# Designing a minibinder against a beta-lactamase

The target is a beta-lactamase from Cyanophyceae.

Target sequence: MLTYPLESLPDFQRMLTEAGVPPGSVNYHSPKYKAQVSRSLRAWVADYYAFFEENRKPEYGNFVTFSARTPEEITAGKLPGLRYGFSGIDKGGVAKEQQLGHVAFDGTKLYVIATAFDPTAETTKFESVESLRRFEPYLLKIVSGLRLPVAKK

Starting minibinder: SKYKRMTIEQLKIFLDSLAEKAEELGPGEEVKFRNYIELEGVKDADDQQEALDAIEDFLEDLLKEFEVMALVQMSDEGDGKVRLRLPLKIKRK

Structure prediction before any mutation:
């Protein structure tokens, strides 16, 4: 799990402002900002996808397609968050790589939990989107059980 | 192989070299690394954890001064070998 202090994330701070979250004050318990925070997390995931698409391009070439899923709302521990992911799918429909990620924001820190199914691994655990889809409920139970900090006061 | 072979101690030196390159960035500049690494002499889970701890310490230090996007991918290849991929984007704020 990677934890990013908000002060280390000027791009995400801009995403919060552009989504309508007032600068200098974020109360993640406030329902009035829930939609704006979700929109900011979606923008962060879009930037993440753009980076990884570029990062994977030399290996994927013309034979593997980068396929990003639409982020879904989830609960990570007690925090609202997003589940996201991408796959590298070859022309035969075989998933050469799959990533599944979970991101949450508590008002001061961004928490990122990513699971990567490495295409260079000795074993290929999830060669299809359907096989990973069967595993996803078990992974979500693990993520939902995480003890993440909850902002006090 | 596209994987650079190294020990855990050499990994720590390699991570320091990435931090040094990041320090050369001017305001708003960014650098990207793919980092394909094959760790040798990884005998057990304690050695794997030592490698992860070194990477987490490196990322934590970077985040003090830089915006970072990263993923740590580690797979056990057997025979004391572990493959590590560390895609990084580092941007000076």
């Amino acid at each position: 799990m990677l934890t990013y202090p908000l002060e280390s994330l000027p791009d995400f701070q801009r995403m919060l402002t552009e989504a309508g979250v007032p600068p200098g004050s974020v109360n993640y318990h406030s329902p009035k900002y829930k939609a704006q925070v979700s929109r900011s997390l979606r923008a962060w995931v879009a930037d993440y996808y753009a980076f990884f698409e570029e990062n994977r391009k030399p290996e994927y070439g013309n034979f593997v397609t980068f396929s990003a899923r639409t982020p879904e709302e989830i609960t990570a521990g007690k925090l609202p968050g997003l589940r996201y992911g991408f796959s590298g799918i070859d022309k035969g429909g075989v998933a050469k790589e799959q990533q599944l990620g979970h991101v949450a924001f508590d008002g001061t820190k961004l928490y990122v939990i990513a699971t990567a199914f490495d295409p260079t691994a000795e074993t290929t655990k999830f060669e299809s989107v359907e096989s990973l889809r069967r595993f996803e409920p078990y992974l979500l139970k693990i993520v939902s059980g995480l003890r993440l900090p909850v902002a006090k006061k | 192989s596209k994987y650079k072979r190294m020990t855990i101690e050499q990994l720590k030196i390699f991570l320091d070299s990435l931090a040094e390159k990041a320090e050369e960035l001017g305001p708003g500049e960014e650098v990207k690394f793919r980092n394909y690494i094959e760790l040798e002499g990884v005998k057990d889970a304690d050695d794997q954890q030592e490698a992860l701890d070194a990477i987490e310490d490196f990322l934590e230090d970077l985040l003090k001064e830089f915006e970072v996007m990263a993923l740590v991918q580690m797979s056990d290849e057997g025979d004391g070998k572990v493959r590590l991929r560390l895609p990084l984007k580092i941007k000076r704020k």

All structures and binding outcomes described here come from computation, not measurement.

## The sheet facing target F51 and F52

The first variant, L71I, is predicted to weaken binding greatly. Binder L71, on the third strand, rests against target F52, and with isoleucine there the complex cannot be modelled reliably. Isoleucine branches closer to the backbone, which may fit poorly among these particular neighbours.

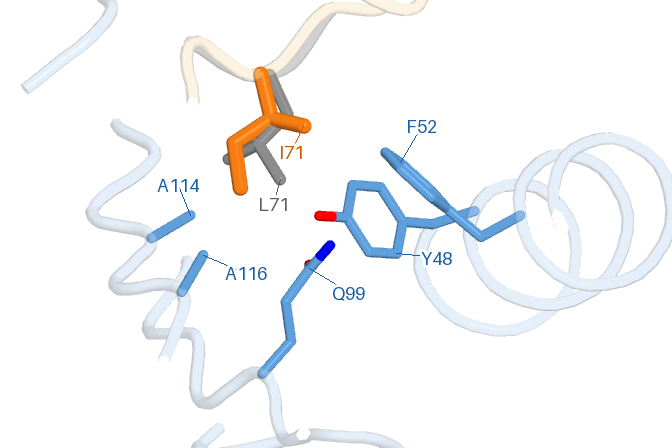
L71I near target Y48, F52 and Q99, with the old side chain gray, the new one orange and target residues blue. Each close-up shows one of several predicted models, with close polar atoms joined by dashes; the text follows the consensus of the predictions, so the two can differ.

P87F/L88F gives a large predicted loss. On the binder's fourth strand, P87 lies against target F51 and F52, while L88 only grazes F51. The variant has no dependable placement. Added rings could crowd this aromatic patch, but neither substitution is tested alone.

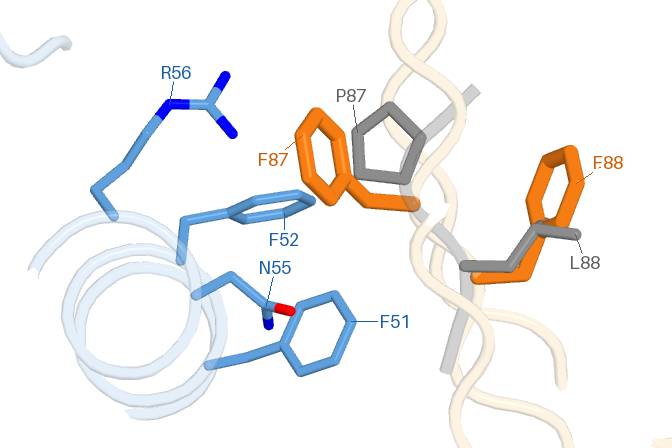
P87F/L88F beside target F51, F52, N55 and R56.

## The edge beside target D11

With E67L/A70M, predicted binding falls sharply. Binder E67, on the third strand, lies along target L9, P10 and D11 and hydrogen-bonds to the D11 backbone, despite their like charges. Binder A70 just reaches target L2 and Y4. Leucine removes the repulsion but cannot make a side-chain hydrogen bond, and methionine needs more room. Either could matter, as the binding mode is unresolved.

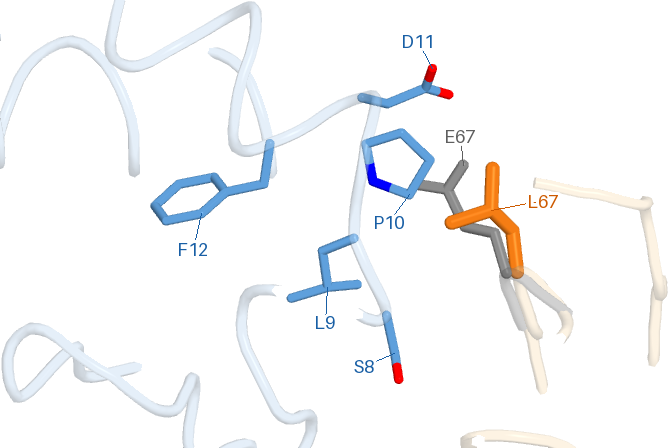
E67L near target L9, P10 and D11, with the variant superimposed on the parent's pose.

K32R/Y36K/E67R/K93Y is also predicted to weaken binding substantially. In the parent, binder K32 forms a salt bridge with target E54, and binder Y36 hydrogen-bonds to target E59. Binder K93, in the terminal loop, bonds to the backbone of target E7 and touches S8 and P10. Positive charges near target D11 and E59 look complementary, yet no reliable complex emerges, so charge matching alone seems insufficient.

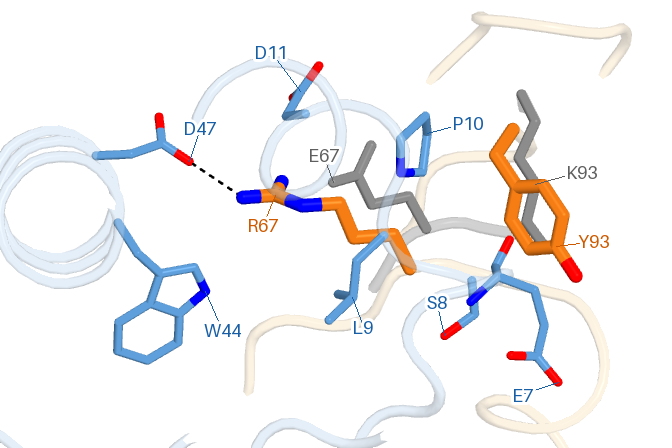
E67R and K93Y with target E7, S8, P10 and D11.

F33K/F66Y/E67Q/K89H brings a predicted loss. Binder Q67 keeps the backbone bond to target D11 and adds a hydrogen bond to that residue, but leaves L9. Binder H89 touches target F51 as lysine did, and positions 33 and 66 remain marginal contacts. Elsewhere, binder K32 slips off target F51 and binder K93 off target P10. A locally attractive change can be part of a losing combination.

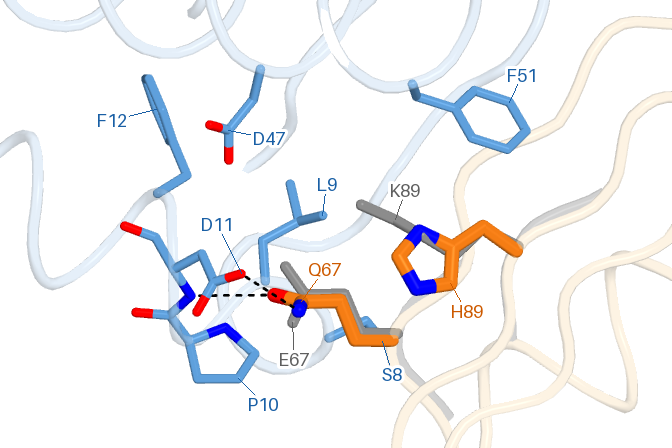
E67Q and K89H with target P10, D11, D47 and F51.

## Along the third strand

A large predicted loss follows L63N/F66S/L71I/Q73Y. In the parent, binder L63 sits against target Y4, binder F66 skims target S8, and binder Q73 hydrogen-bonds to target R56 while touching A116. The variant's position on the target is uncertain. L71I already costs heavily in this parent, so little can be learned about the other substitutions.

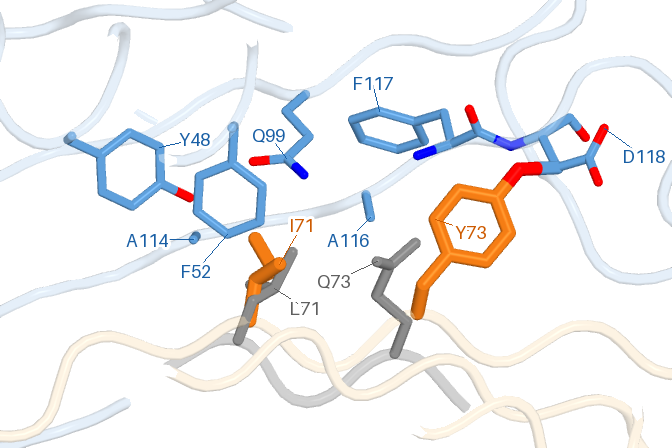
L71I and Q73Y near target Y48, F52, Q99 and A116.

M69H alone is predicted to weaken binding. Binder M69 nestles among W44, D47, Y48 and F51 on a target helix, and the histidine variant yields no trustworthy arrangement. A flexible, nonpolar chain probably suits this largely aromatic surface better than a rigid, polar ring.

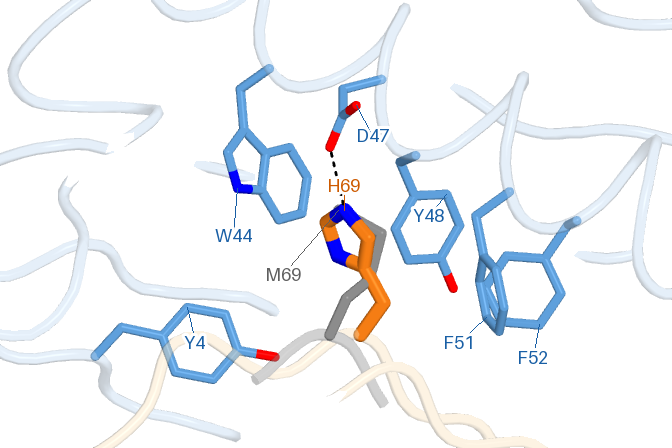
M69H among target W44, D47, Y48 and F51.

## The binder's second helix

L63Q is predicted to strengthen binding greatly, and it becomes the parent. Binder L63 contacts target Y4 and reaches target S8 through a backbone hydrogen bond. Glutamine keeps the Y4 contact and hydrogen-bonds to both S8 and the backbone of target T3. It appears long enough to lie against the ring while its amide finds polar partners that leucine's side chain cannot use.

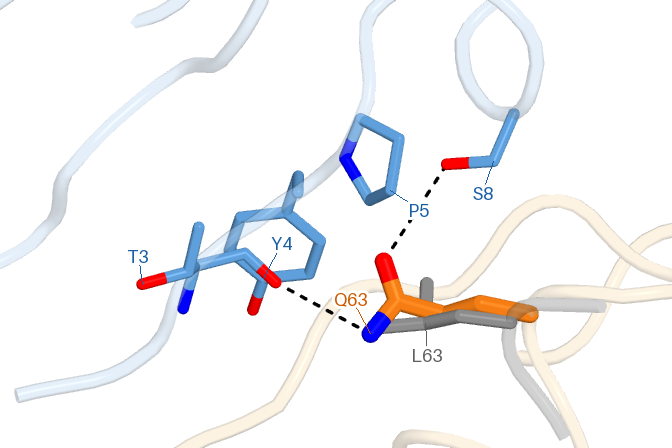
L63Q beside target T3, Y4, P5 and S8.

E56K leaves predicted binding essentially unchanged and is not kept. Neither glutamate nor lysine at this helical position makes a persistent contact with the target, which probably explains why reversing the charge matters so little.

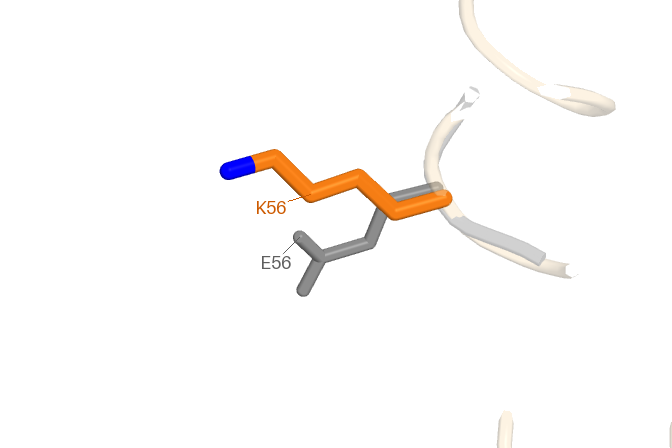
E56K, with no target residue near enough to be drawn.

## The core and its flanks

F66L/L71F is predicted to weaken binding. Binder position 66 still only brushes target S8, while F71 extends beyond target F52 to Q99, A114 and A116. However, binder Q63 loses its bond to target T3, and binder K32 and K93 lose contact with target F51 and S8, respectively. The larger ring may shift the binder at the expense of other contacts, though F66L could contribute.

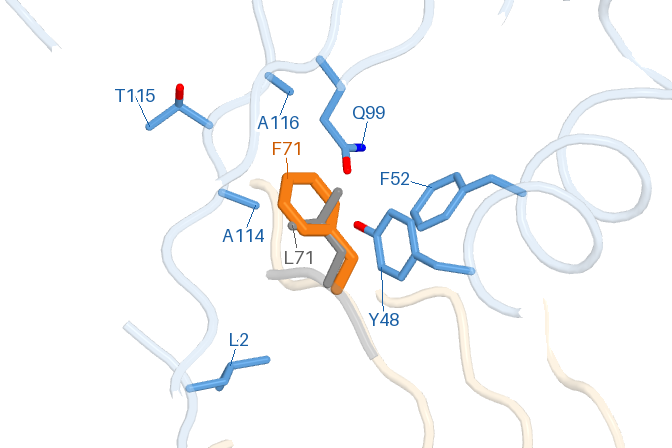
L71F with target F52, Q99, A114 and A116.

For R34K/Y36T, the outcome is a predicted loss. On the binder's second strand, R34 leans on target P58 and Y36 hydrogen-bonds to target E59. Lysine makes only a glancing contact with target N55, and threonine has no lasting partner. Shorter side chains seem unable to span the gap here.

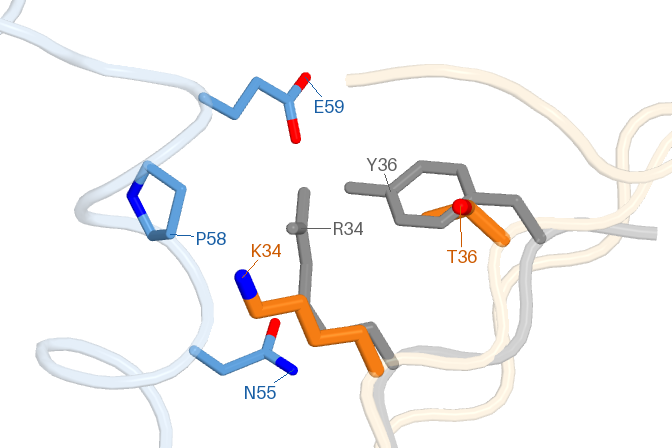
R34K/Y36T opposite target N55, P58 and E59.

E67Q/V68I yields a predicted gain and becomes the parent. Binder Q67 preserves the contacts with target L9, P10 and D11, including the backbone bond, and replaces repulsion from D11 with a hydrogen bond. Binder I68 settles against target Y4, which valine scarcely reached.

The surroundings adjust too. Binder R83 gains a salt bridge with target D118, and the backbones of binder F33 and Q63 bond to target N55 and S8. Binder Y36 and Q73 lose their bonds to target E59 and R56. Both substitutions make chemical sense, but their contributions cannot be separated.

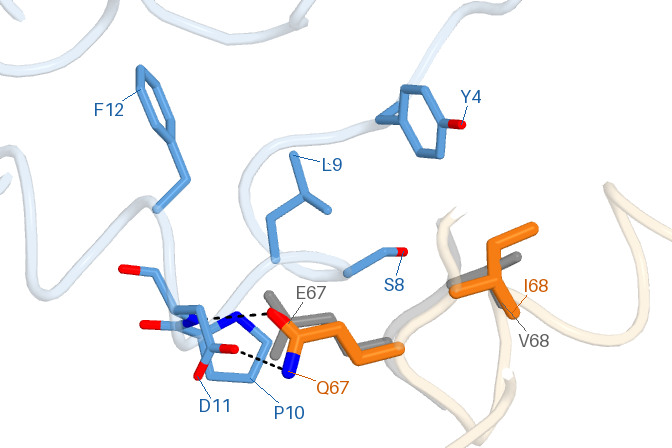
E67Q/V68I near target Y4, L9, P10 and D11.

## Around target F52 and R56

F58R/L71I/Q73E/P87A is predicted to strengthen binding, and the whole set is carried forward. Binder I71 touches target Y48, F51, F52 and N55, where leucine touched only F52. Binder E73 trades a bond to the backbone of target A116 for a salt bridge with R56 and a hydrogen bond to Q99, although it sits near the like charge of target E97. Binder A87 retains only target F51 of proline's partners, F51, F52 and N55. Helical position 58 stays out of contact.

Binder K2 and R34 also gain links to target E59 and N55, while binder I68 leaves target Y4. The main lesson is context: L71I alone causes a large predicted loss in the starting design, yet here belongs to a gain. Perhaps the smaller residue at 87 makes room for it, but no variant isolates that pairing.

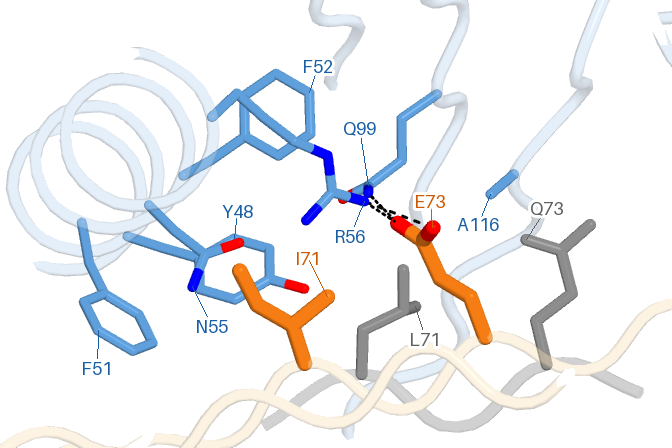
L71I and Q73E with target Y48, F51, F52, N55, R56 and Q99.

A87I/R92K results in a predicted loss. Binder I87 adds target N55 to its F51 contact, and position 92 has no regular partner either way. Meanwhile, binder M69 loses target W44, binder V72 loses target L2, and binder K32 no longer rests on target E54. Extra bulk at 87 may push the sheet out of place, although R92K is not excluded as a cause.

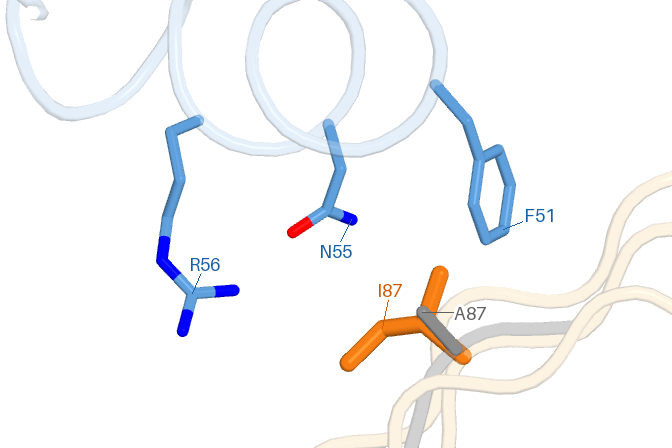
A87I beside target F51, N55 and R56.

Trimming the side chain with I71V is predicted to weaken binding. Binder V71 keeps target Y48 and F52 but no longer reaches F51 or N55. Binder E73 loses its bond to target Q99, and binder V72 leaves target L2. A new salt bridge from binder K89 to target D47 and renewed contact between binder I68 and target Y4 do not compensate. Isoleucine's extra carbon appears to fill useful space.

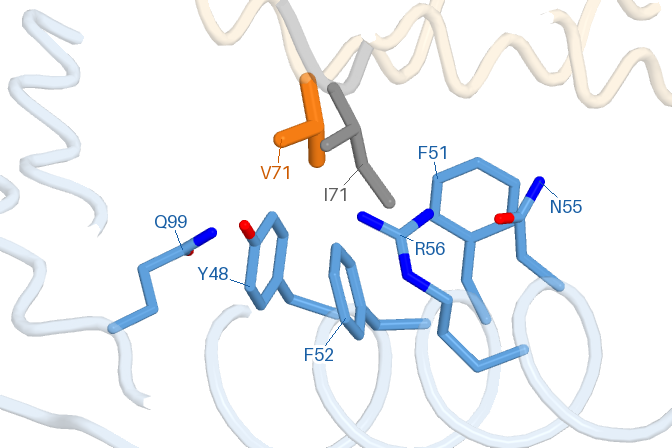
I71V with target Y48, F51, F52, N55 and Q99.

## Around target D47 and F51

Predicted binding drops steeply with Y36Q/L59F/I68L/M69H. Binder H69 hydrogen-bonds to target D47 and touches F51, but gives up methionine's contacts with W44 and Y48. Binder Q36 still bonds to target E59 without lying against it as tyrosine does in this parent, and positions 59 and 68 remain peripheral. The salt bridge from binder K2 to target E59 also disappears. Given its earlier result alone, M69H is a likely contributor: a hydrogen bond seems a poor exchange for broad nonpolar contact.

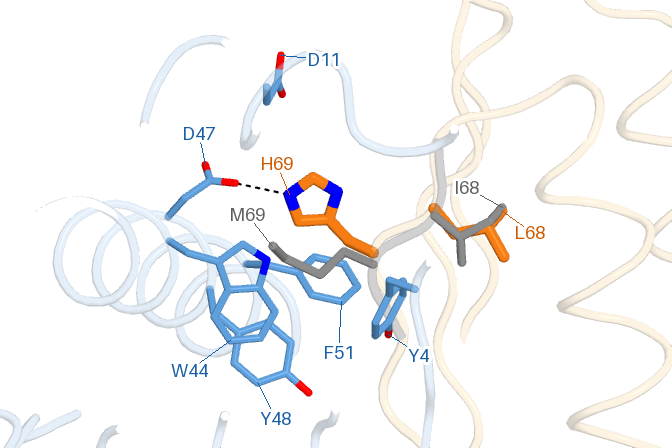
M69H and I68L with target Y4, W44, D47, Y48 and F51.

E56R/E77D/A87E/K89D produces a large predicted loss. In the parent, binder A87 and K89 both rest on target F51, binder E56 brushes target M1 and L2, and binder E77 is out of contact. No reliable complex is obtained. Carboxylates beside a phenyl ring, on a helix that also carries D47 and E54, are a plausible but unproven cause.

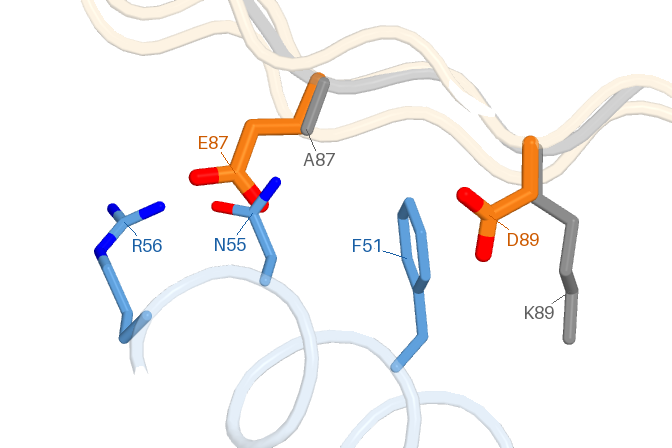
A87E and K89D near target F51, N55 and R56, with the variant superimposed on the parent's pose.

## What this target asks of a binder

The best design carries F58R/L63Q/E67Q/V68I/L71I/Q73E/P87A. It shows a large predicted gain over the start, and its interface is modelled with confidence.

Final sequence: SKYKRMTIEQLKIFLDSLAEKAEELGPGEEVKFRNYIELEGVKDADDQQEALDAIEDRLEDLQKEFQIMAIVEMSDEGDGKVRLRLALKIKRK

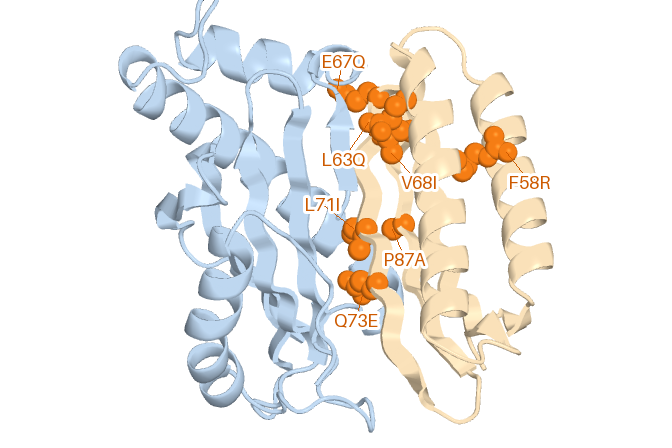
The final complex, with the target pale blue, the binder pale orange and the side chains that differ from the start as orange spheres.

The predictions favor a closely fitted nonpolar core against target W44, Y48, F51 and F52. Binder position 69 suits methionine. Position 71 does better with isoleucine than valine in the final setting, where position 87 is a small alanine.

Around that core, they favor polar side chains with enough reach. Glutamine at binder position 63, facing target T3, Y4 and S8, is the best-supported substitution. Glutamine at 67 beside target D11 and glutamate at 73 beside target R56 fit well, though both are supported only in combination. Binder K32, R34 and Y36 supply long, positive or hydrogen-bonding partners for target E54, N55 and E59.

The predictions argue against histidine at binder position 69. Less directly, they discourage bulk at 87, phenylalanine at 71, acids facing target F51 and shorter residues at 34 and 36.